A minibinder against the TorF family putative porin of Acinetobacter baumannii

The surface covered by this 82-residue binder was a broad stretch of beta strands on the Acinetobacter baumannii TorF family putative porin, mixing hydrophobic and acidic side chains. Binder strands paired with strands near both ends of the target chain, while binder helices lay against the sheet and nearby loops. All structures and binding outcomes here were computed rather than measured.

Target sequence: MSCHKKRLFIVEADIFLGYIWSLSEHSYLDIGVVNVNYVGSPSELNADFNEFNLIYNRVNLFMTKDKFSAALYFSPDYTTSSGKEYYTNISYSYPLNNTFNLFGSAGYTLLENKEKFLQVFGGEGTQKAYVDYKIGVRATLKGLDAELSWIDTTIDTSNKNMQGTLYLSVGKSF

Starting binder, the first baseline: GLPRPLLDRLAEFPPPGTIRRILAFNAALSAMSPEARERTSEASRRVIEEALRRPESLPDNVLLRVFDAEDPGVVMVLRLRR

Computed backbone of the complex, before any changes:
């Protein structure tokens, strides 16, 4: 029987700068950069990185209060000094009612080569790219937000932390 | 402060990039020794405690994601919204 194991929580701090450019009443571009920090992580890991974004958003595409997004991202040196990273994503939010939305997304990540991919994600050494996807339900009530979804990727790995899972997120705005 | 539309983006739920951030976190976590994980978590605890105690001290352009090292599919997000 193993000893009692303390649960460890680790914070990622995201620092954003950007600009929103309105294209129409219902569409806009989001142009920016995020600095991603894993607070307190050993400095030799070089876990922290920067990522630029260009995101197209359209609200009220097929009905009132839906939302479509298409995005491009770029990091000049991704986490753990893994070199250039490119990401594209599409997503859609469907309003069920004033509280609940259905949400889905699909994305594609590309690293420089298989060696850098193996360094970051592990696996068989045969990939430099993967697809991710999510489908789930979101709820918003009085400054609390929650999501329950299934998330998965096409990374070919036995690493438990890289495998598909149920995703629960709870957010609080103060 | 930040332009209002950018603040609205930061307030959207769930915050963008969560799947990629889970994967980046897992890569970093996999490289840490047990002792490094504990030290990193202690630093993180102090950040979380300060954010909960004085949420107004968190800058408008900062979002905190809290990962459980044992189950990164459970994420708590803390942010200051106005």
């Amino acid at each position: 029987m193993s000893c009692h194991k303390k649960r460890l929580f680790i914070v990622e701090a995201d620092i954003f700068l950007g600009y929103i450019w309105s294209l129409s009443e219902h569409s806009y571009l989001d142009i920016g950069v995020v600095n991603v920090n894993y607070v307190g992580s050993p400095s030799e890991l070089n876990a922290d990185f920067n990522e630029f974004n260009l995101i197209y958003n359209r609200v009220n595409l097929f009905m009132t209060k839906d939302k479509f997004s298409a995005a491009l991202y770029f990091s000049p040196d991704y986490t753990t000094s893994s070199g250039k990273e490119y990401y594209t994503n599409i997503s859609y939010s469907y309003p069920l009612n004033n509280t609940f939305n259905l949400f889905g997304s699909a994305g594609y990540t590309l690293l420089e080569n298989k060696e850098k991919f193996l360094q970051v994600f592990g696996g068989e050494g045969t990939q430099k790219a993967y697809v991710d996807y999510k489908i789930g339900v979101r709820a918003t009530l009085k400054g609390l937000d929650a999501e329950l979804s299934w998330i998965d990727t096409t990374i070919d790995t036995s690493n438990k932390n890289m495998q598909g899972t149920l995703y629960l997120s709870v957010g609080k705005s103060f | 402060g930040l332009p209002r539309p950018l603040l609205d983006r930061l307030a959207e739920f769930p915050p963008p990039g969560t799947i990629r951030r889970i994967l980046a976190f897992n890569a970093a976590l996999s490289a840490m020794s047990p002792e490094a994980r504990e030290r990193t978590s202690e630093a993180s605890r102090r950040v979380i405690e300060e954010a909960l105690r004085r949420p107004e001290s968190l800058p408008d352009n900062v979002l905190l994601r809290v990962f459980d090292a044992e189950d990164p599919g459970v994420v708590m997000v803390l942010r200051l919204r106005r």

Variant 1. Under R81T, predicted affinity held steady. Arg81, in the binder's tail, had rested on target Ser173 and shared a backbone hydrogen bond with target Phe174. Threonine only grazed them, suggesting that these contacts were dispensable.

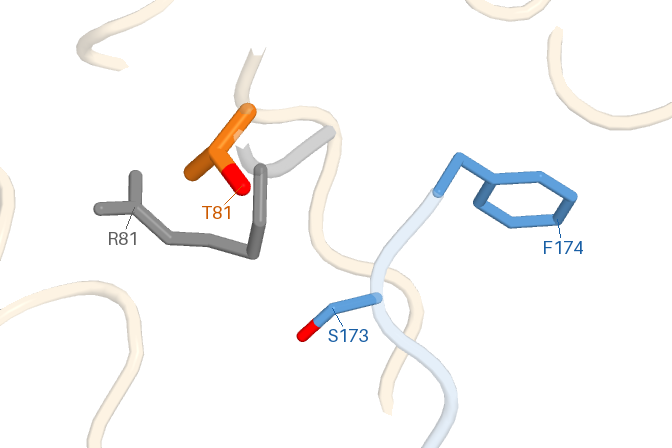
R81T beside target Ser173 and Phe174, with the old side chain gray, the new one orange and target residues blue. Each close-up shows one of several predicted models, with close polar atoms joined by dashes; only those that persist from model to model count as bonds in the text.

Variant 2. E12I is best thought of as neutral for modelled binding. Binder loop residue Glu12 had formed a salt bridge with target Lys67, which isoleucine merely brushed. The charge pair apparently added little.

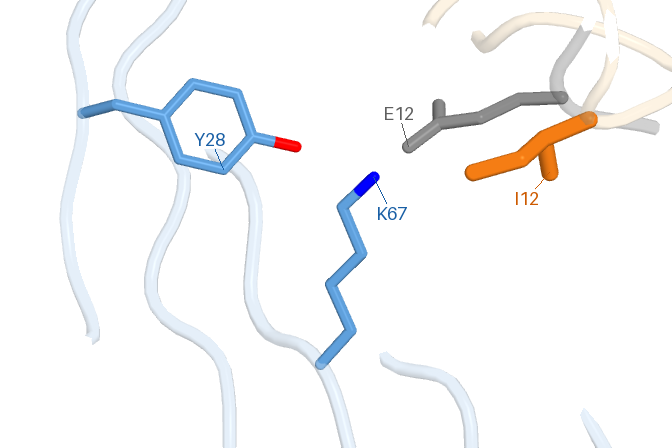
E12I with target Tyr28 and Lys67.

Variant 3. What T18G did to predicted binding was strengthen it. Thr18, just before the binder's second helix, had leaned on target Tyr167, whereas glycine made no lasting contact. Elsewhere, binder Arg9, Pro16 and Leu63 gained packing against target Ile20, Phe16 and Asp14, respectively. Glycine's backbone freedom may have let the binder settle more closely. This became the baseline.

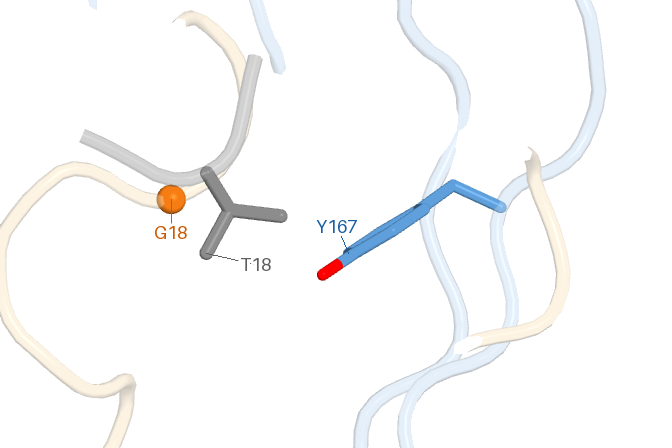
T18G with target Tyr167.

Variant 4. The predicted affinity class for R81A was unaltered. In the new baseline, binder Arg81 formed a salt bridge with target Asp145 and a hydrogen bond with target Ser173. Alanine instead bonded through its backbone to target Lys172 and Phe174, perhaps an even trade. It was not kept.

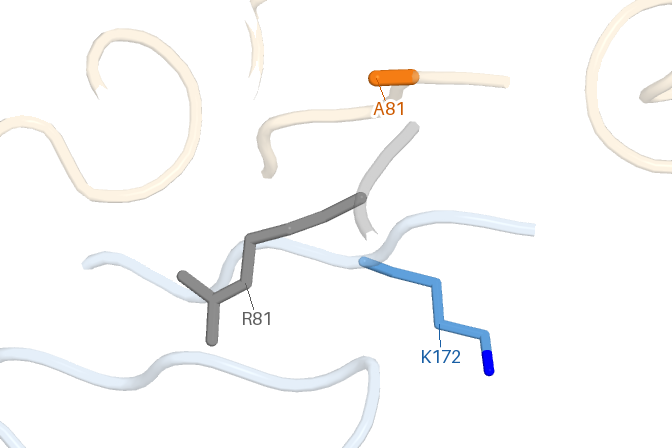
R81A near target Lys172, with the old binder overlaid on the new pose.

Variant 5. As I saw it, L2R was a non-event for computed binding. Leu2, in the binder's first strand, had no stable partner, and arginine scarcely reached target Ser22, so little seemed at stake. The baseline stayed.

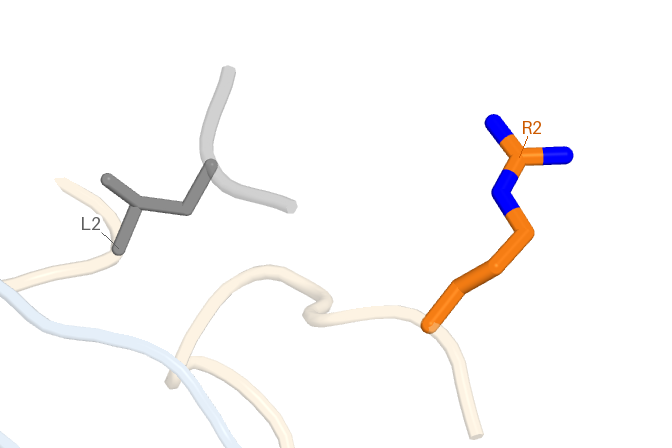
L2R, with the old binder overlaid on the new pose and no target residue near enough to draw.

Variant 6. Under A31V, R37L and A69M, predicted affinity went down. Val31 in the binder's second helix still met target Leu45, Leu37 in the third remained peripheral, and loop residue Met69 added packing against target Ile10. However, binder Arg20, Ala24 and Phe25 lost contacts with target Tyr73, Phe49 and Tyr38, respectively. The second helix may have been nudged, though no single replacement could be blamed.

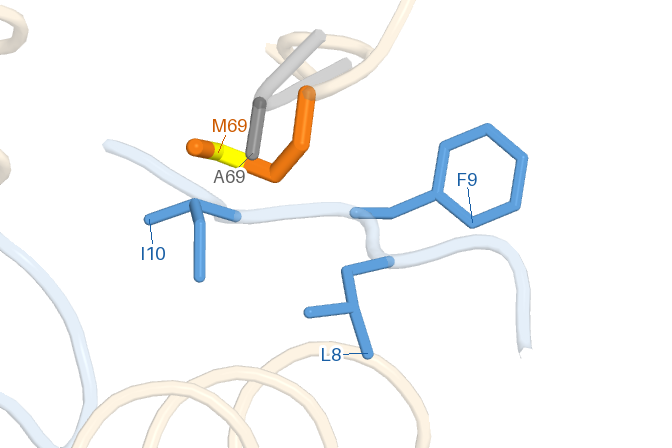
A69M with target Leu8, Phe9 and Ile10.

Variant 7. The set A36Y, F67L and R81T amounted to a downgrade in modelled binding. Tyr36 in the binder's third helix added a hydrogen bond to target Glu44, and binder Thr81 bonded to the target's last residues. In the binder's second strand, Leu67 kept its backbone pairing but lost phenylalanine's packing against target Glu12. Since R81T alone had been neutral earlier, I suspected the other two.

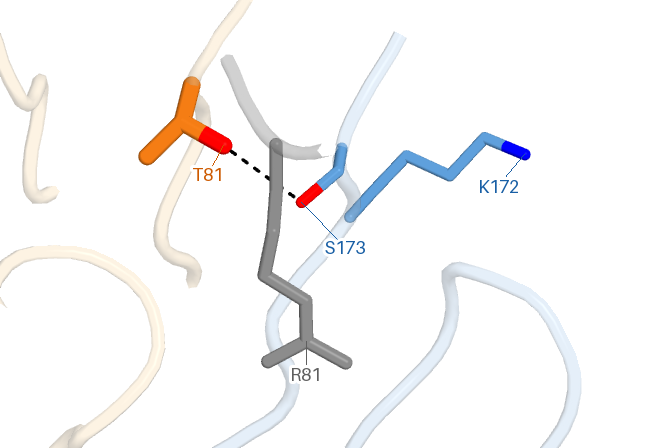
R81T near target Lys172 and Ser173, with the old binder overlaid on the new pose.

Variant 8. What L63P did to predicted binding was weaken it. This position in the binder's second strand still met target Asp14 and Phe16 and kept a backbone bond to the former, so the local contacts did not explain the result. Proline generally suits strands poorly and may have strained this one.

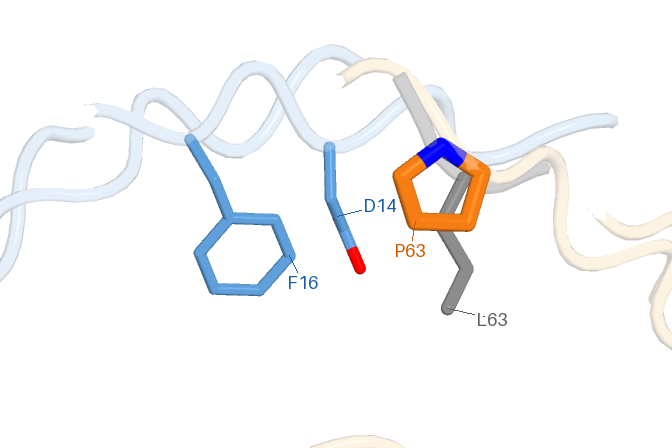
L63P with target Asp14 and Phe16.

Variant 9. For R20V, the computed affinity class was unaltered. Arg20, in the binder's second helix, had formed salt bridges with target Glu51 and Glu85. Valine instead nestled among target Tyr78, Glu85, Tyr87 and Thr109, with a backbone hydrogen bond to that Tyr78. These contacts apparently compensated for the lost charge. The baseline stayed.

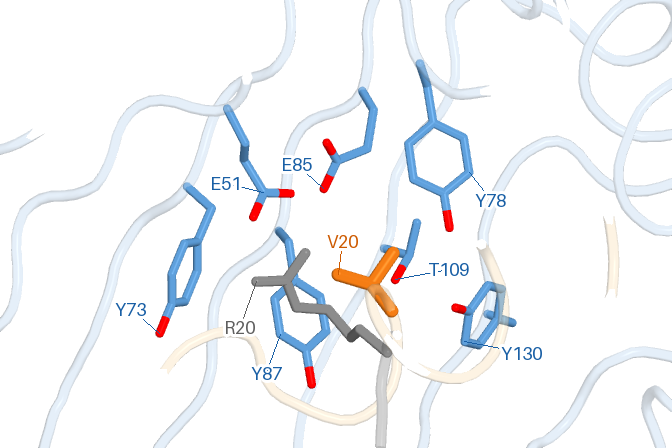
R20V among target Glu51, Tyr78, Glu85, Tyr87 and Thr109.

Variant 10. I read S41P as a loss for predicted binding. Ser41, in the binder's third helix, had touched target Leu8 and hydrogen-bonded to the backbone of target Phe9. Proline kept only the packing. Both the missing hydroxyl and proline's tendency to distort helices were plausible causes.

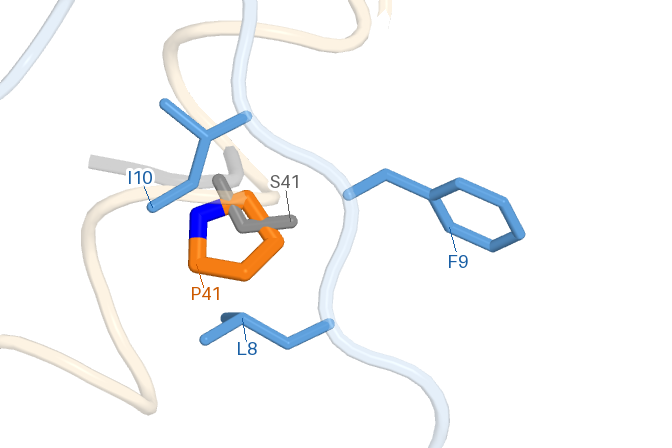
S41P with target Leu8, Phe9 and Ile10.

Variant 11. Under D68S, expected affinity fell. Asp68, ending the binder's second strand, had formed a salt bridge with target Arg7 and lain against target Phe9. The smaller, uncharged serine did neither, suggesting that an acid suited this basic stretch of the target.

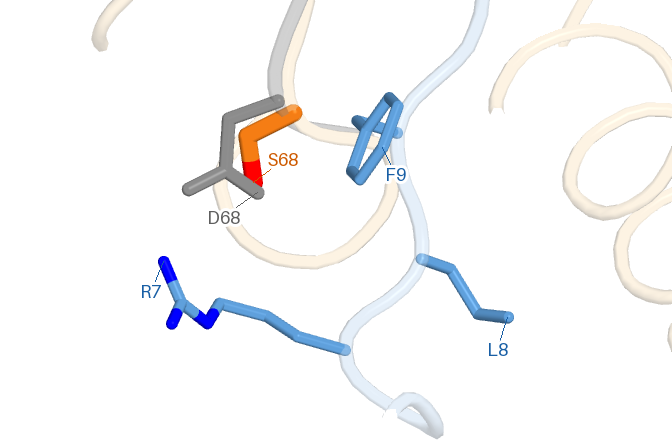
D68S with target Arg7, Leu8 and Phe9.

Variant 12. R9Y, A28F and L78Y together counted as a downgrade to predicted binding. In the binder's first helix, Tyr9 stayed against target Phe16 but lost arginine's salt bridge to target Asp30 and hydrogen bond to target Asn53. Phe28 in the second helix gained contact with target Ala47, while Tyr78 in the third strand lost leucine's hold on target Phe174. Either set of losses could have mattered.

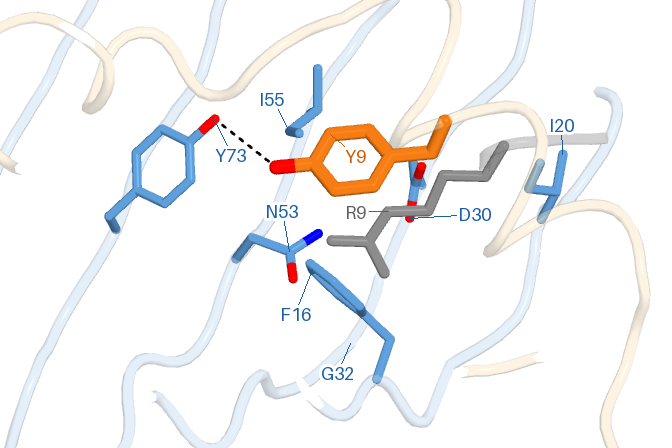
R9Y among target Phe16, Ile20, Asp30 and Asn53.

Variant 13. What R20M did to modelled binding was leave it as it was. Binder Met20 gave up the salt bridges but lay against target Glu51, Tyr73, Tyr78, Glu85 and Tyr87. As with valine, this tyrosine-rich site seemed to accept packing in place of charge. Arginine was retained.

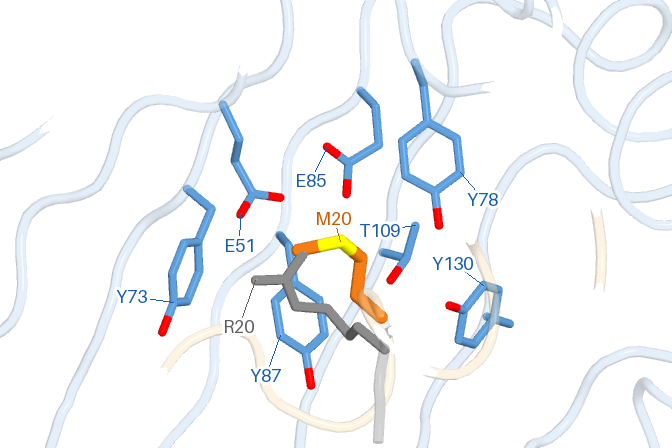
R20M among target Glu51, Tyr73, Tyr78, Glu85 and Tyr87.

Variant 14. The predicted affinity class for L6W, R20N and R21F was unaltered. Trp6 in the binder's first helix spread beyond target Leu17 onto its neighbours Phe16, Gly18 and Ile20. Binder Asn20 met target Glu51 and Glu85 through hydrogen bonds. Binder Phe21 exchanged salt bridges to target Glu12, Asp14 and Glu51 for packing against target Val34 and Val36. Gains and losses may have cancelled, and the baseline stayed.

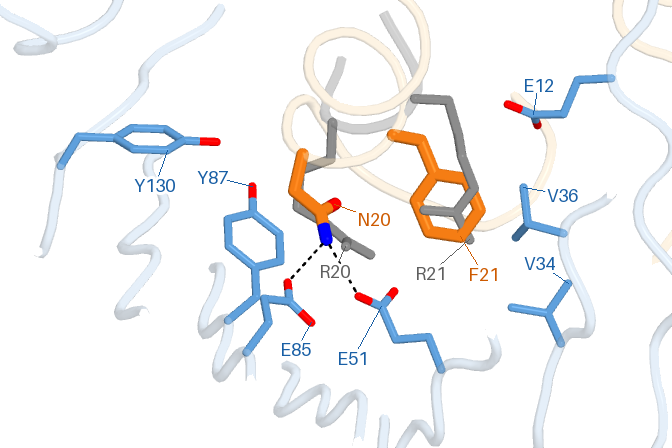
R20N and R21F with target Glu12, Val34, Val36, Glu51 and Glu85.

Variant 15. To my eye, A11L, E12D and L80R were a gain for computed binding. Their own contacts did not explain it. Leu11 in the binder's first helix had no steady partner, binder Asp12 lost glutamate's links to target Tyr28 and Lys67, and Arg80 in the tail only skimmed target Phe174, as leucine had. However, binder Gly1 now paired with the backbone of target Ser22, and binder Pro3 met target Tyr19 and Trp21, suggesting an indirect benefit. All three replacements entered the baseline.

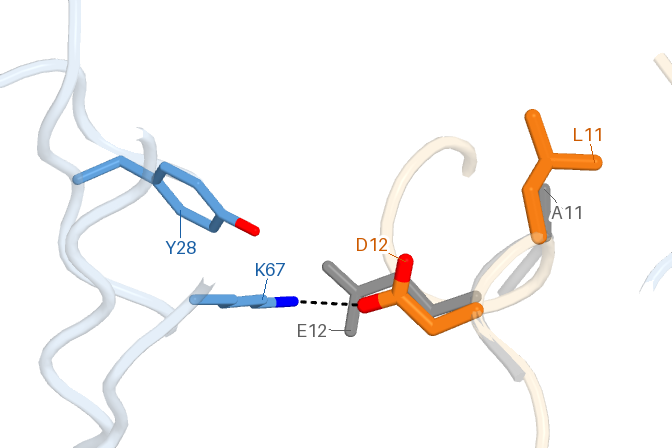
E12D and A11L with target Tyr28 and Lys67.

Variant 16. Under R37Y, predicted affinity dropped. In the binder's third helix, tyrosine pressed against target Leu8 and Ile10, which arginine had hardly reached. Yet binder Pro3, Leu6 and Phe25 lost packing with target Trp21, Ile20 and Tyr38, respectively. Accommodating the ring may have cost a better fit elsewhere.

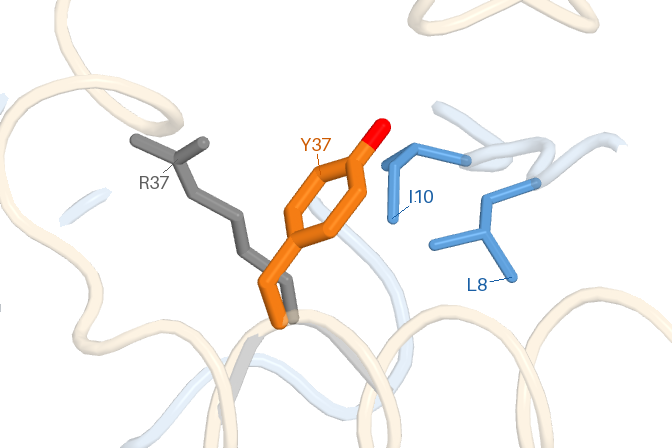
R37Y with target Leu8 and Ile10.

Variant 17. M32R, T40N and R65L are best thought of as a downgrade to modelled binding. Binder loop residue Arg32 gained a salt bridge to target Glu44 but left target Ser41 and Pro42. Asn40 in the third helix lost threonine's hydrogen bond to target Gly40 and packing with target Ile10 and Ser41. Leu65 in the second strand kept its backbone pairing but forfeited salt bridges to target Glu12 and Asp14. The pose also shifted, and the causes could not be separated.

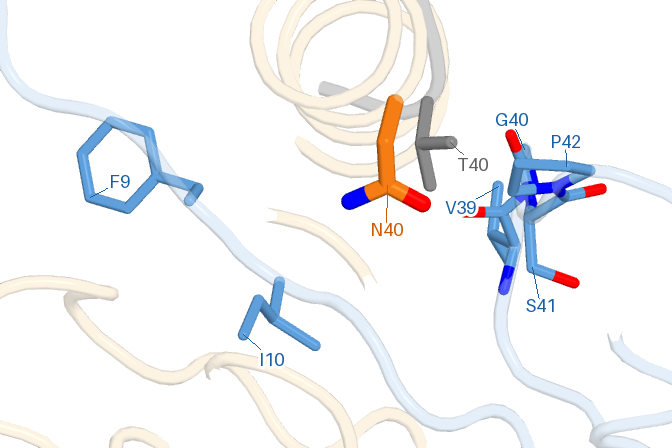
T40N among target Ile10, Gly40, Ser41 and Pro42.

Variant 18. What F13E, I19D and S44F did to predicted binding was weaken it greatly. Binder loop residue Glu13 traded aromatic packing across target Asp145, Ala146 and Glu147 for a salt bridge to target Lys67. Asp19, opening the second helix, lost isoleucine's contacts with target Asp132 and Ile151; it paired with target Lys134 but sat near the like-charged target Glu147. Phe44 in the third helix touched more residues than serine but lost the hydrogen bond to target Val11. Repulsion, lost packing and crowding may all have contributed.

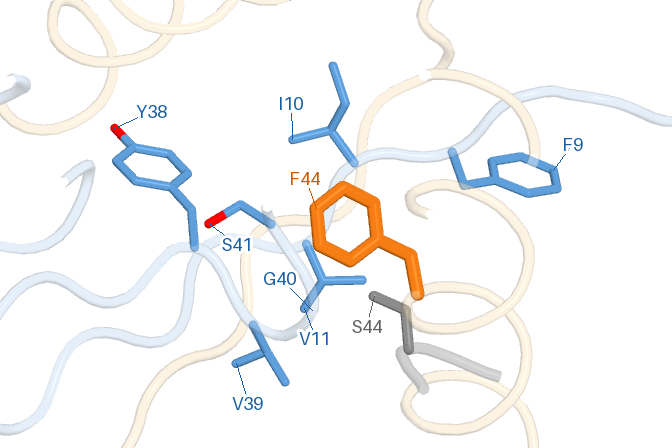
S44F among target Phe9, Ile10, Val11, Tyr38 and Val39.

The best design overall carried A11L, E12D, T18G and L80R. Its interface was modelled with confidence, and it was predicted to bind better than the start.

Final sequence: GLPRPLLDRLLDFPPPGGIRRILAFNAALSAMSPEARERTSEASRRVIEEALRRPESLPDNVLLRVFDAEDPGVVMVLRRRR

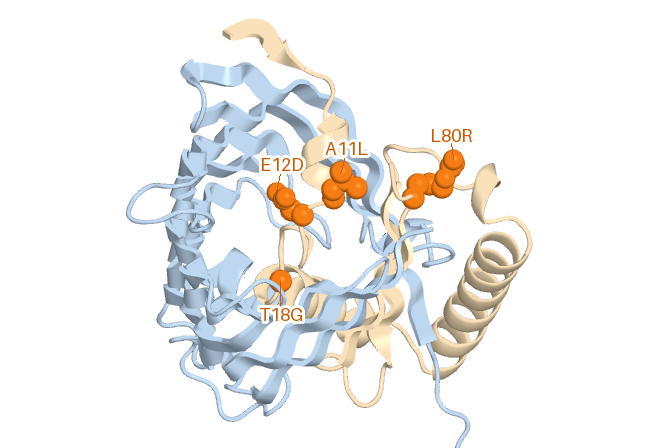
The final complex, with the target pale blue, the binder pale orange and side chains changed from the start as orange spheres.

The predictions favored a binder that paired backbones with the target: binder residues 61 to 69 along target Leu8 to Phe16, residues 73 to 79 along target Leu168 to Phe174, and the first strand beside target Ile20 to Ser22. They favored an acid at binder position 68, facing target Arg7, and serine at 41, bonded to the target backbone. Less directly, the combined variants supported keeping the binder's arginines at 9 and 65 opposite target acids, small hydroxyl side chains at 40 and 44, and hydrophobic ones at 13, 19, 32, 67 and 78. Glycine was preferred to threonine at binder position 18, while positions 20 and 81 tolerated varied chemistry. The changes to avoid were proline in the binder's second strand or third helix, tyrosine at 37 and, probably, new acids near target Asp145 and Glu147.